Designing a minibinder for an IPExxxVDY family protein

A phenylalanine closes the chain of this target, an IPExxxVDY family protein from Bacteroidota. It sits at one edge of a binding site that also takes in a short strand, an acidic helix and the leucine-rich start of the chain. The binder is a three-helix protein of 73 residues. All structures and binding effects here come from computation, not measurement.

Target sequence: MKLVLNSEDLTSDFYEDARVLGIVSKYKNYKFIWSINQHLDLNFKMIPDYEIELPKKNKDCYFSVFQHSVKNTSIDYFIYQNYFEGEFLLPELKNIDFICLVKGDFSADQTQWRGFLDNLKSVSCIQMASEISLDQIKSKENLIF

Starting binder: SVKELAEAMIEILEEALPALEGQPKEARLVRYLIRKIKKLKANKRKSVRRTEKLKRYTKIVAELGRQLAELQQ

Here is the predicted structure of the unmutated complex.
């Protein structure tokens, strides 16, 4: 017996204060996060005891999520790995290694957003970083947690 | 009251979590919704946006509550 939940309204609710970047890097999860933290003086940490679980055709897949919270604000940064053992968190974006999602009032501030993106592009391990339009993400519910 | 409505919705959502053991996508959405309703419960300021979110969440939770009742029959 399966419960059915209409996810469309919750997806819209989740993304109303969010912006999304796609990041290309050949570093593995921990080396990438360490590099970001060092270069940008950030404190991304793996969310304890949590991974995004997605059932796929032949197996369950688990994608790590890292979080950096800005003190004294409602702003959170999340970094998701997009790849797990041959499967993707966002299959429509197979060329993207890491997804960065920024939530809160900061996401509406164009100057701060551009500053964050420019800082990311300055990190040597990042081959490419660009904003992804929400219209390009078909698997939107996969980032909700 | 808003507080009583929020508490009733959270109770239904928490009752649904054990039934979602095989449905990790739905479990994530329910946990997200619990967090949002807790924030609304703590927010004492009225606004059009707060009212719109309460209506949205009430609709979703009411439907889930109906499904839980059918499951228990």
């Amino acid at each position: 017996m399966k419960l059915v939940l209409n996810s469309e309204d919750l997806t819209s609710d989740f993304y109303e204060d969010a912006r999304v970047l796609g990041i290309v890097s050949k570093y593995k999860n921990y080396k990438f996060i360490w590099s970001i933290n060092q270069h940008l003086d950030l404190n991304f940490k793996m969310i304890p005891d949590y991974e995004i679980e997605l059932p796929k055709k032949n197996k369950d897949c688990y994608f790590s999520v890292f979080q950096h919270s800005v003190k004294n604000t409602s702003i959170d940064y999340f970094i998701y790995q997009n790849y797990f053992e041959g499967e993707f968190l966002l299959p429509e974006l197979k060329n993207i290694d890491f997804i960065c999602l920024v939530k809160g009032d900061f996401s509406a501030d164009q100057t701060q957003w551009r500053g964050f993106l420019d800082n990311l592009k300055s990190v040597s391990c990042i081959q490419m970083a660009s904003e992804i339009s929400l219209d390009q993400i078909k698997s939107k519910e996969n980032l909700i947690f | 009251s808003v507080k009583e409505l929020a508490e009733a919705m959270i109770e239904i959502l928490e009752e649904a979590l054990p039934a979602l053991e095989g449905q990790p996508k739905e479990a994530r959405l329910v946990r997200y919704l619990i967090r949002k309703i807790k924030k609304l419960k703590a927010n004492k300021r009225k606004s059009v946006r707060r009212t719109e979110k309460l209506k949205r969440y009430t609709k979703i939770v009411a439907e889930l509550g109906r499904q839980l009742a059918e499951l228990q029959q």

Each variant is built on the working design, the best binder so far, and replaces it only if predicted to bind better. Substitutions are always in the binder.

1. The first variant changes K to H at position 53 and L to W at position 68, both in helix 3. K53 forms salt bridges with target D13 and E16, and L68 rests on target L3. With these substitutions, predicted binding stays put. H53 keeps a hydrogen bond to E16, while W68 only grazes L3. Neither original contact seems essential.

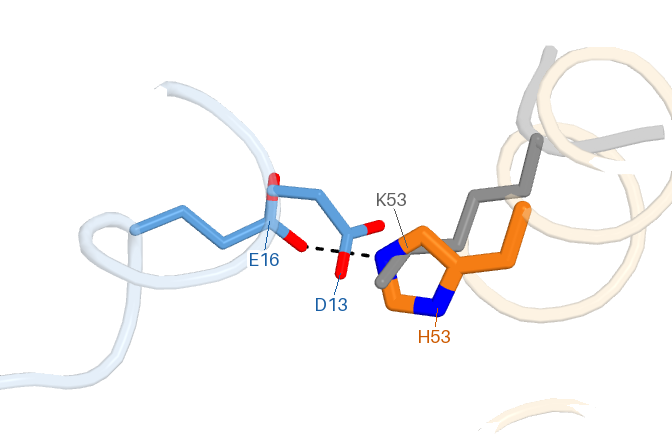
K to H at position 53 beside target D13 and E16, with the old side chain gray, the new one orange and target residues blue. Here and below, any dashes link polar atoms that lie close in one sampled model; the text counts only contacts that most of the models share.

2. Next come Y to S at position 57 and L to A at position 64. Y57 lies against target D13 and hydrogen-bonds to it, and L64 touches target L3. The change decreases predicted affinity. S57 has no lasting contact, A64 hardly reaches L3 or L5, and binder K53 loses its salt bridges. Both replacements are probably too short, though their effects cannot be separated.

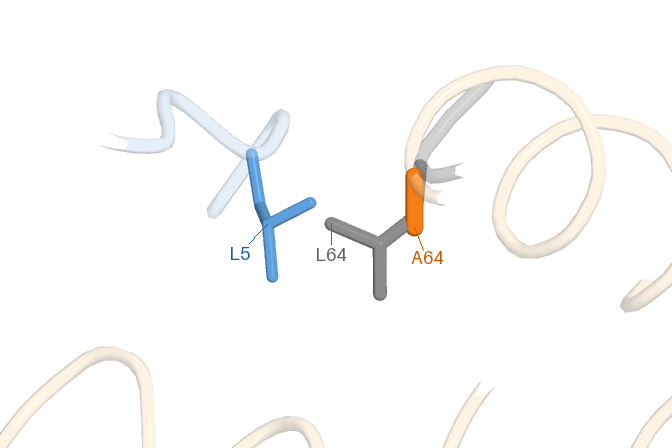
L to A at position 64 near target L5, with the old binder overlaid on the new pose.

3. R to M at position 35 is paired with K to H at position 53. R35 hydrogen-bonds to the backbone of the target's terminal F145, and K53 pairs with target D13 and E16. The variant is modelled as comparable to the working design. M35 lets go of the target and H53 again bonds to E16. New salt bridges, from binder K25 to target E141 and binder K36 to D13, may compensate.

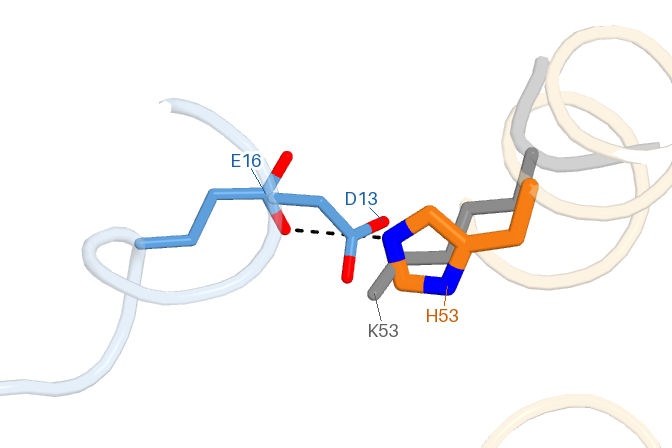
K to H at position 53, with target D13 and E16.

4. Here we have A to E at position 16 and R to I at position 28. A16 only brushes target L3. R28 lies against target I52 and F145 and hydrogen-bonds to the backbone of E53, E141 and I144. Predicted affinity worsens. The new glutamate finds no stable partner, and I28 touches only I144. An isoleucine side chain cannot donate hydrogen bonds, a likely source of the loss.

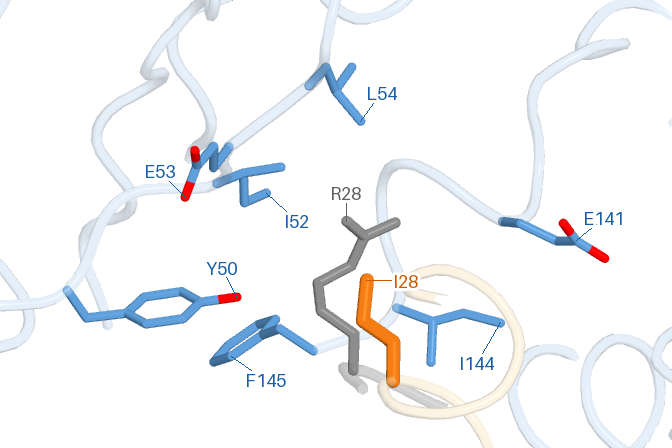
R to I at position 28 among target I52, E53, E141, I144 and F145.

5. This variant takes Q to A at position 23 and I to Q at position 60. Q23, in a loop, touches target K2 and hydrogen-bonds to the L3 backbone, while I60 sits on target L10. If you make both changes, predicted binding goes down. A23 loses hold, whereas Q60 still meets L10 and bonds to the backbone of target N6. The lost loop anchor could be responsible, as could a polar group beside a leucine.

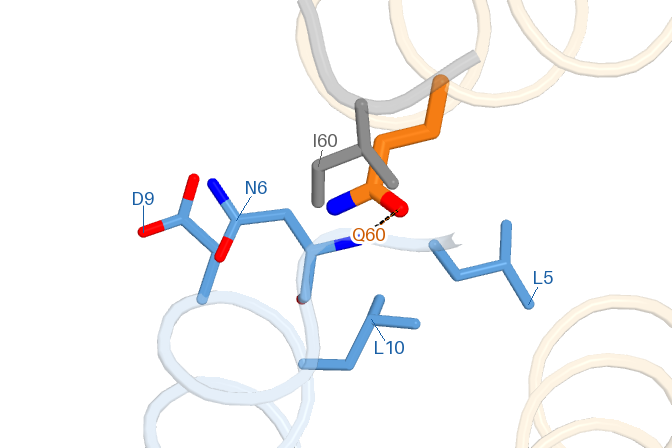
I to Q at position 60, with target L5, N6, D9 and L10.

6. Two helix 2 residues change: L to R at position 29 and Y to L at position 32. L29 nestles among target L5, S7, L10 and I144. Y32 touches target L10, F14 and I144 and hydrogen-bonds to D13 and the F14 backbone. The pair sharply decreases predicted affinity. No reliable bound arrangement emerges, so new contacts cannot be read. Burying a charge while removing a ring plausibly disrupts this mostly hydrophobic patch.

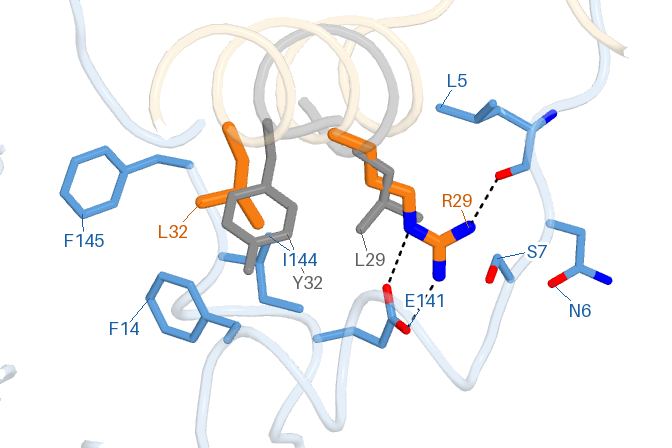
L to R at position 29 and Y to L at position 32, with target L5, S7, F14 and I144.

7. R to Q at position 28 comes with Q to M at position 67. R28 holds the backbone of target E53, E141 and I144, and Q67 holds that of target V4. The result is a weaker predicted binder than the working design. Q28 bonds to target Y50 and keeps the I144 bond but drops the others. M67 touches V4 without bonding. Lost backbone hydrogen bonds at either position could explain it.

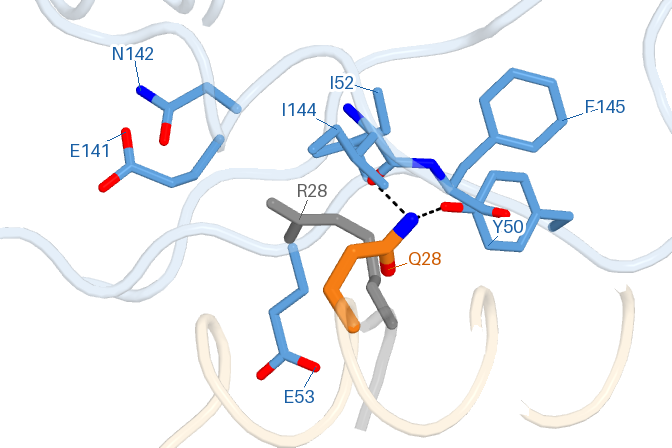
R to Q at position 28, with target Y50, E53, E141, I144 and F145.

8. The substitutions are K to S at position 25 and K to Q at position 36. K25 leans on target L54, and K36 just skims target D13. Predicted affinity is maintained. S25 scarcely reaches L54 and P55, and Q36 stays marginal at D13. These lysines appear to contribute little, and the starting binder remains the working design.

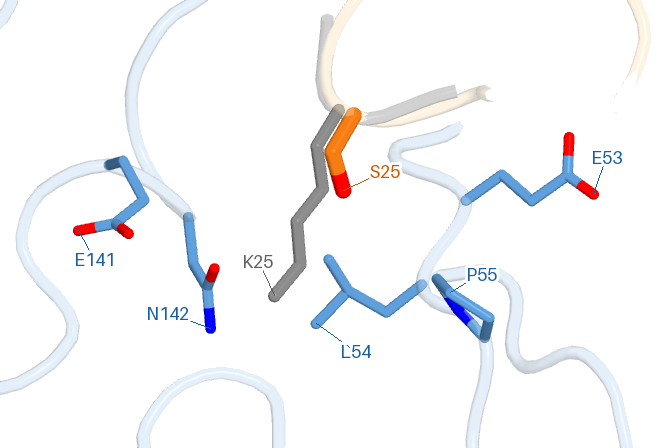
K to S at position 25 near target L54, P55 and E141.

9. Now take E to R at position 52 and L to M at position 64. E52 has no regular target contact, and L64 touches target L3. With both in place, predicted binding goes up, and this becomes the working design. M64 settles on target L5, and binder K25 gains a salt bridge to target E141. R52 has no firm partner in this model, but swapping a negative charge for a positive one may suit the acidic surface. Either substitution could be responsible.

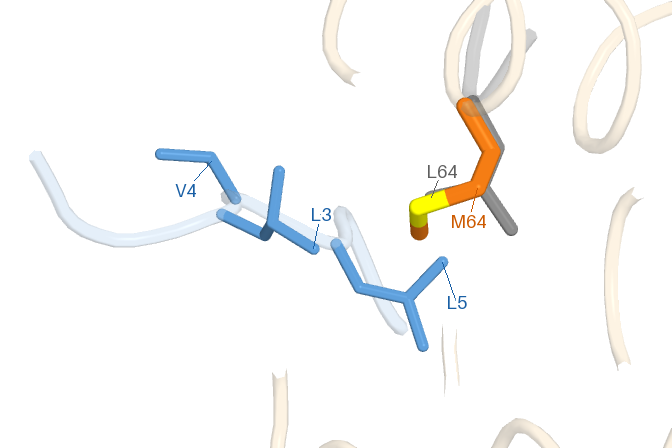
L to M at position 64 beside target L3, V4 and L5.

10. This variant combines Y to L at position 32 and R to Y at position 35. Y32 spans target L10, F14, I144 and F145 and hydrogen-bonds to D13, while R35 bonds to the F145 backbone. The change greatly decreases predicted affinity. L32 keeps only L10 and F14, and Y35 reaches target D76, F78, K103 and F145. Since methionine was tolerated at 35, losing Y32 is the likelier cause, although the bulky Y35 may contribute.

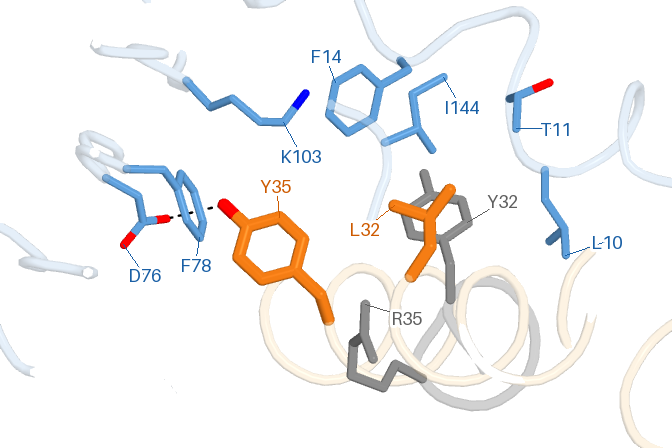
Y to L at position 32 and R to Y at position 35, with target L10, F14, D76, F78 and K103.

11. L to F at position 29 joins L to P at position 33. In the working design, L29 touches target L5 and I144, and L33 touches target L10. The variant is modelled as far weaker. F29 actually widens its reach to S7, L10 and E141, and P33 still meets L10, so these contacts do not explain the drop. Proline lacks a backbone NH and may distort helix 2.

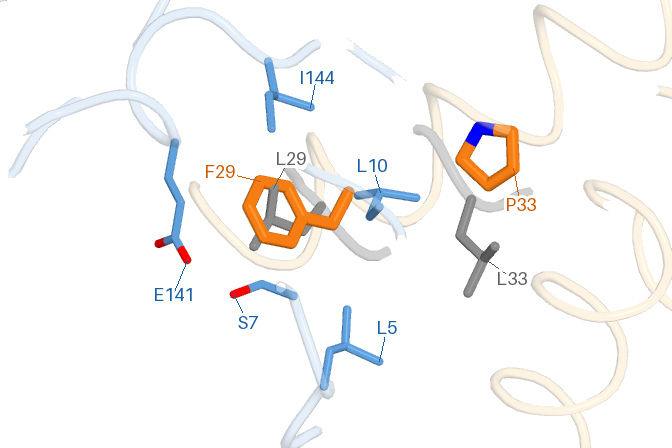
L to F at position 29 and L to P at position 33, with target L5, S7, L10, E141 and I144.

12. Next are R to E at position 28 and L to I at position 33. R28 lies along target I52, N142, I144 and F145, bonding to the E141 and I144 backbone, and L33 covers target L10. Predicted affinity worsens severely, and the model finds no trustworthy placement for the binder. Glutamate is probably repelled by the backbone oxygens that suit arginine, though the branched isoleucine could also matter.

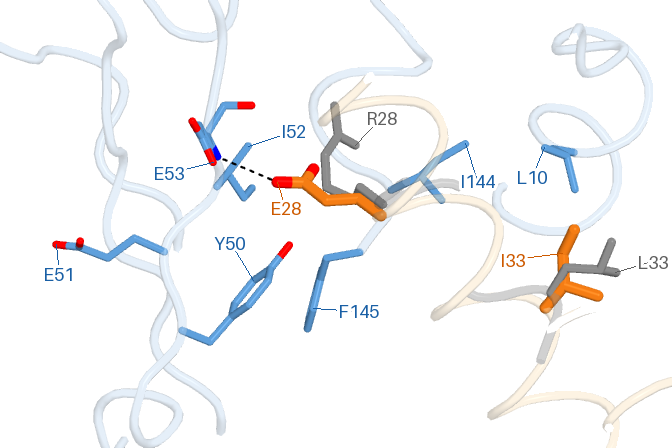
R to E at position 28 and L to I at position 33, with target L10, I52, E53, I144 and F145.

13. This time it is L to V at position 29 and Y to I at position 32. L29 bridges target L5 and I144, and Y32 reaches from target L10, D13 and F14 to the chain's end. Make these changes and predicted binding goes down steeply. V29 touches only L5 and S7, and I32 only I144. The smaller side chains likely underfill the patch. Every variant lacking Y32 has fared very poorly, though each carried a second substitution.

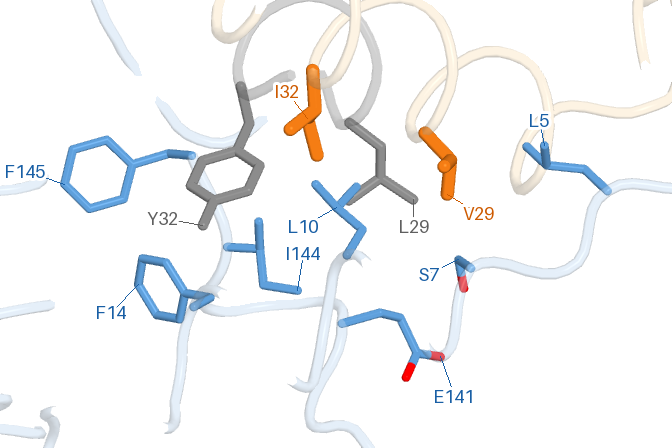
Y to I at position 32 and L to V at position 29, with target L5, L10, F14, I144 and F145.

14. Q to N at position 23 accompanies I to Q at position 60. Q23 grips target K2 and the L3 backbone, and I60 contacts target L10. The pair decreases predicted affinity. N23, one carbon shorter, makes no lasting contact, while Q60 touches target L5, N6 and L10 and again bonds to the N6 backbone. Glutamine's reach at 23 may matter, but Q60 is present in both variants that remove it.

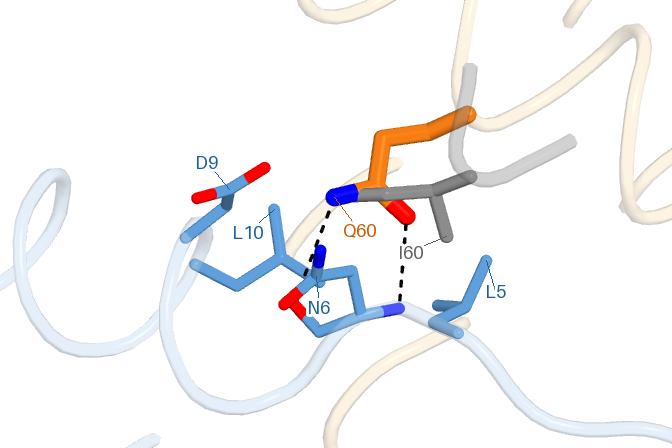
I to Q at position 60 against target L5, N6 and L10.

15. Here the changes are L to H at position 29 and L to A at position 71. L29 sits between target L5 and I144, and L71 now only grazes target M1. The variant is a stronger predicted binder and becomes the working design. H29 keeps both contacts, adds L10 and E141, and hydrogen-bonds to the E141 backbone, while A71 tucks against M1. A ring that both packs and bonds seems well suited here, although A71 may share the credit.

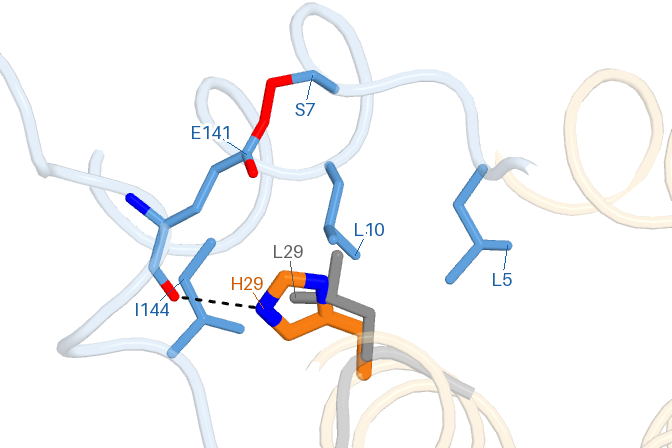
L to H at position 29 among target L5, L10, E141 and I144.

16. V to L at position 30 is paired with Y to H at position 57. V30 now rests on target L5, and Y57 still touches and hydrogen-bonds to target D13. Predicted affinity worsens greatly. L30 hardly meets L5, and H57 touches D13 without the bond. Binder R49 and R52 lose salt bridges to target E16, as does K53 to D13. The tyrosine may help position this charged face, but crowding by L30 is also possible.

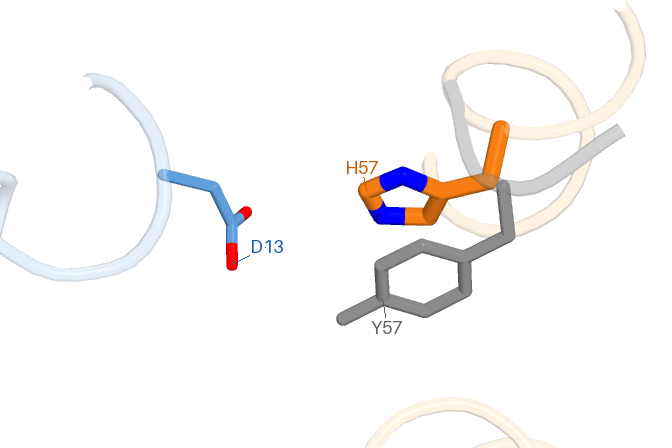
Y to H at position 57 beside target D13.

17. This variant makes V to S at position 30 and M to L at position 64. V30 touches target L5, and M64 touches target L3 and L5. With both changes, predicted binding stays put. S30 slips almost clear of L5, while L64 keeps both contacts. Methionine seems to offer little over leucine, hinting that R52 mattered more in variant 9.

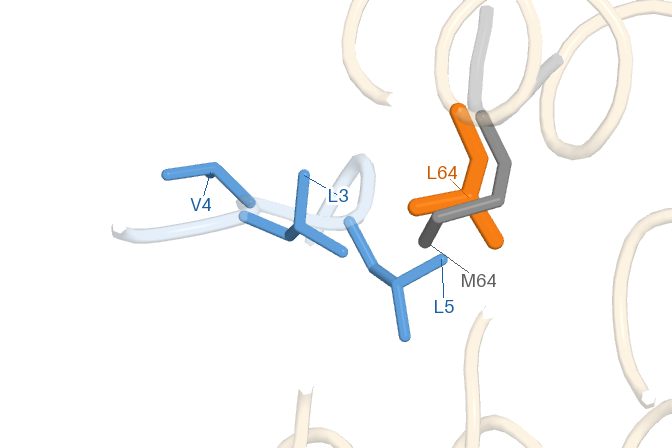
M to L at position 64, with target L3, V4 and L5.

The best predicted design is variant 15, whose interface is modelled with confidence. It carries E to R at position 52, L to M at 64, L to H at 29 and L to A at 71.

Final binder: SVKELAEAMIEILEEALPALEGQPKEARHVRYLIRKIKKLKANKRKSVRRTRKLKRYTKIVAEMGRQLAEAQQ

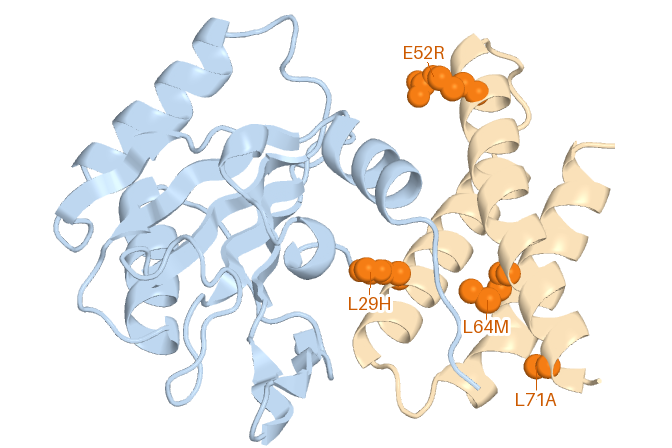
The final complex, with the target pale blue, the binder pale orange and side chains that differ from the start as orange spheres.

What does this target want? Substitutions came in pairs, so individual roles are inferences, but the predictions favor an interface centered on binder helix 2. That means arginine at 28 to bond with the target backbone around E53 and E141 to I144, and tyrosine at 32 to cover L10, F14 and I144 while bonding to D13. Between them, histidine at 29 combines packing with a backbone hydrogen bond, and leucine at 33 covers target L10.

On helix 3, the predictions favor tyrosine at 57 and a generally positive face, including R52 and R56, opposite target D9, D13 and E16. Along the target's first residues, they favor leucine or methionine at 64 and glutamines at 23 and 67 to hold the backbone. Binder positions 25, 36, 53 and 68 look more forgiving. They argue against a negative charge at 28, arginine at 29, proline within helix 2, replacing either tyrosine, and possibly glutamine in place of I60.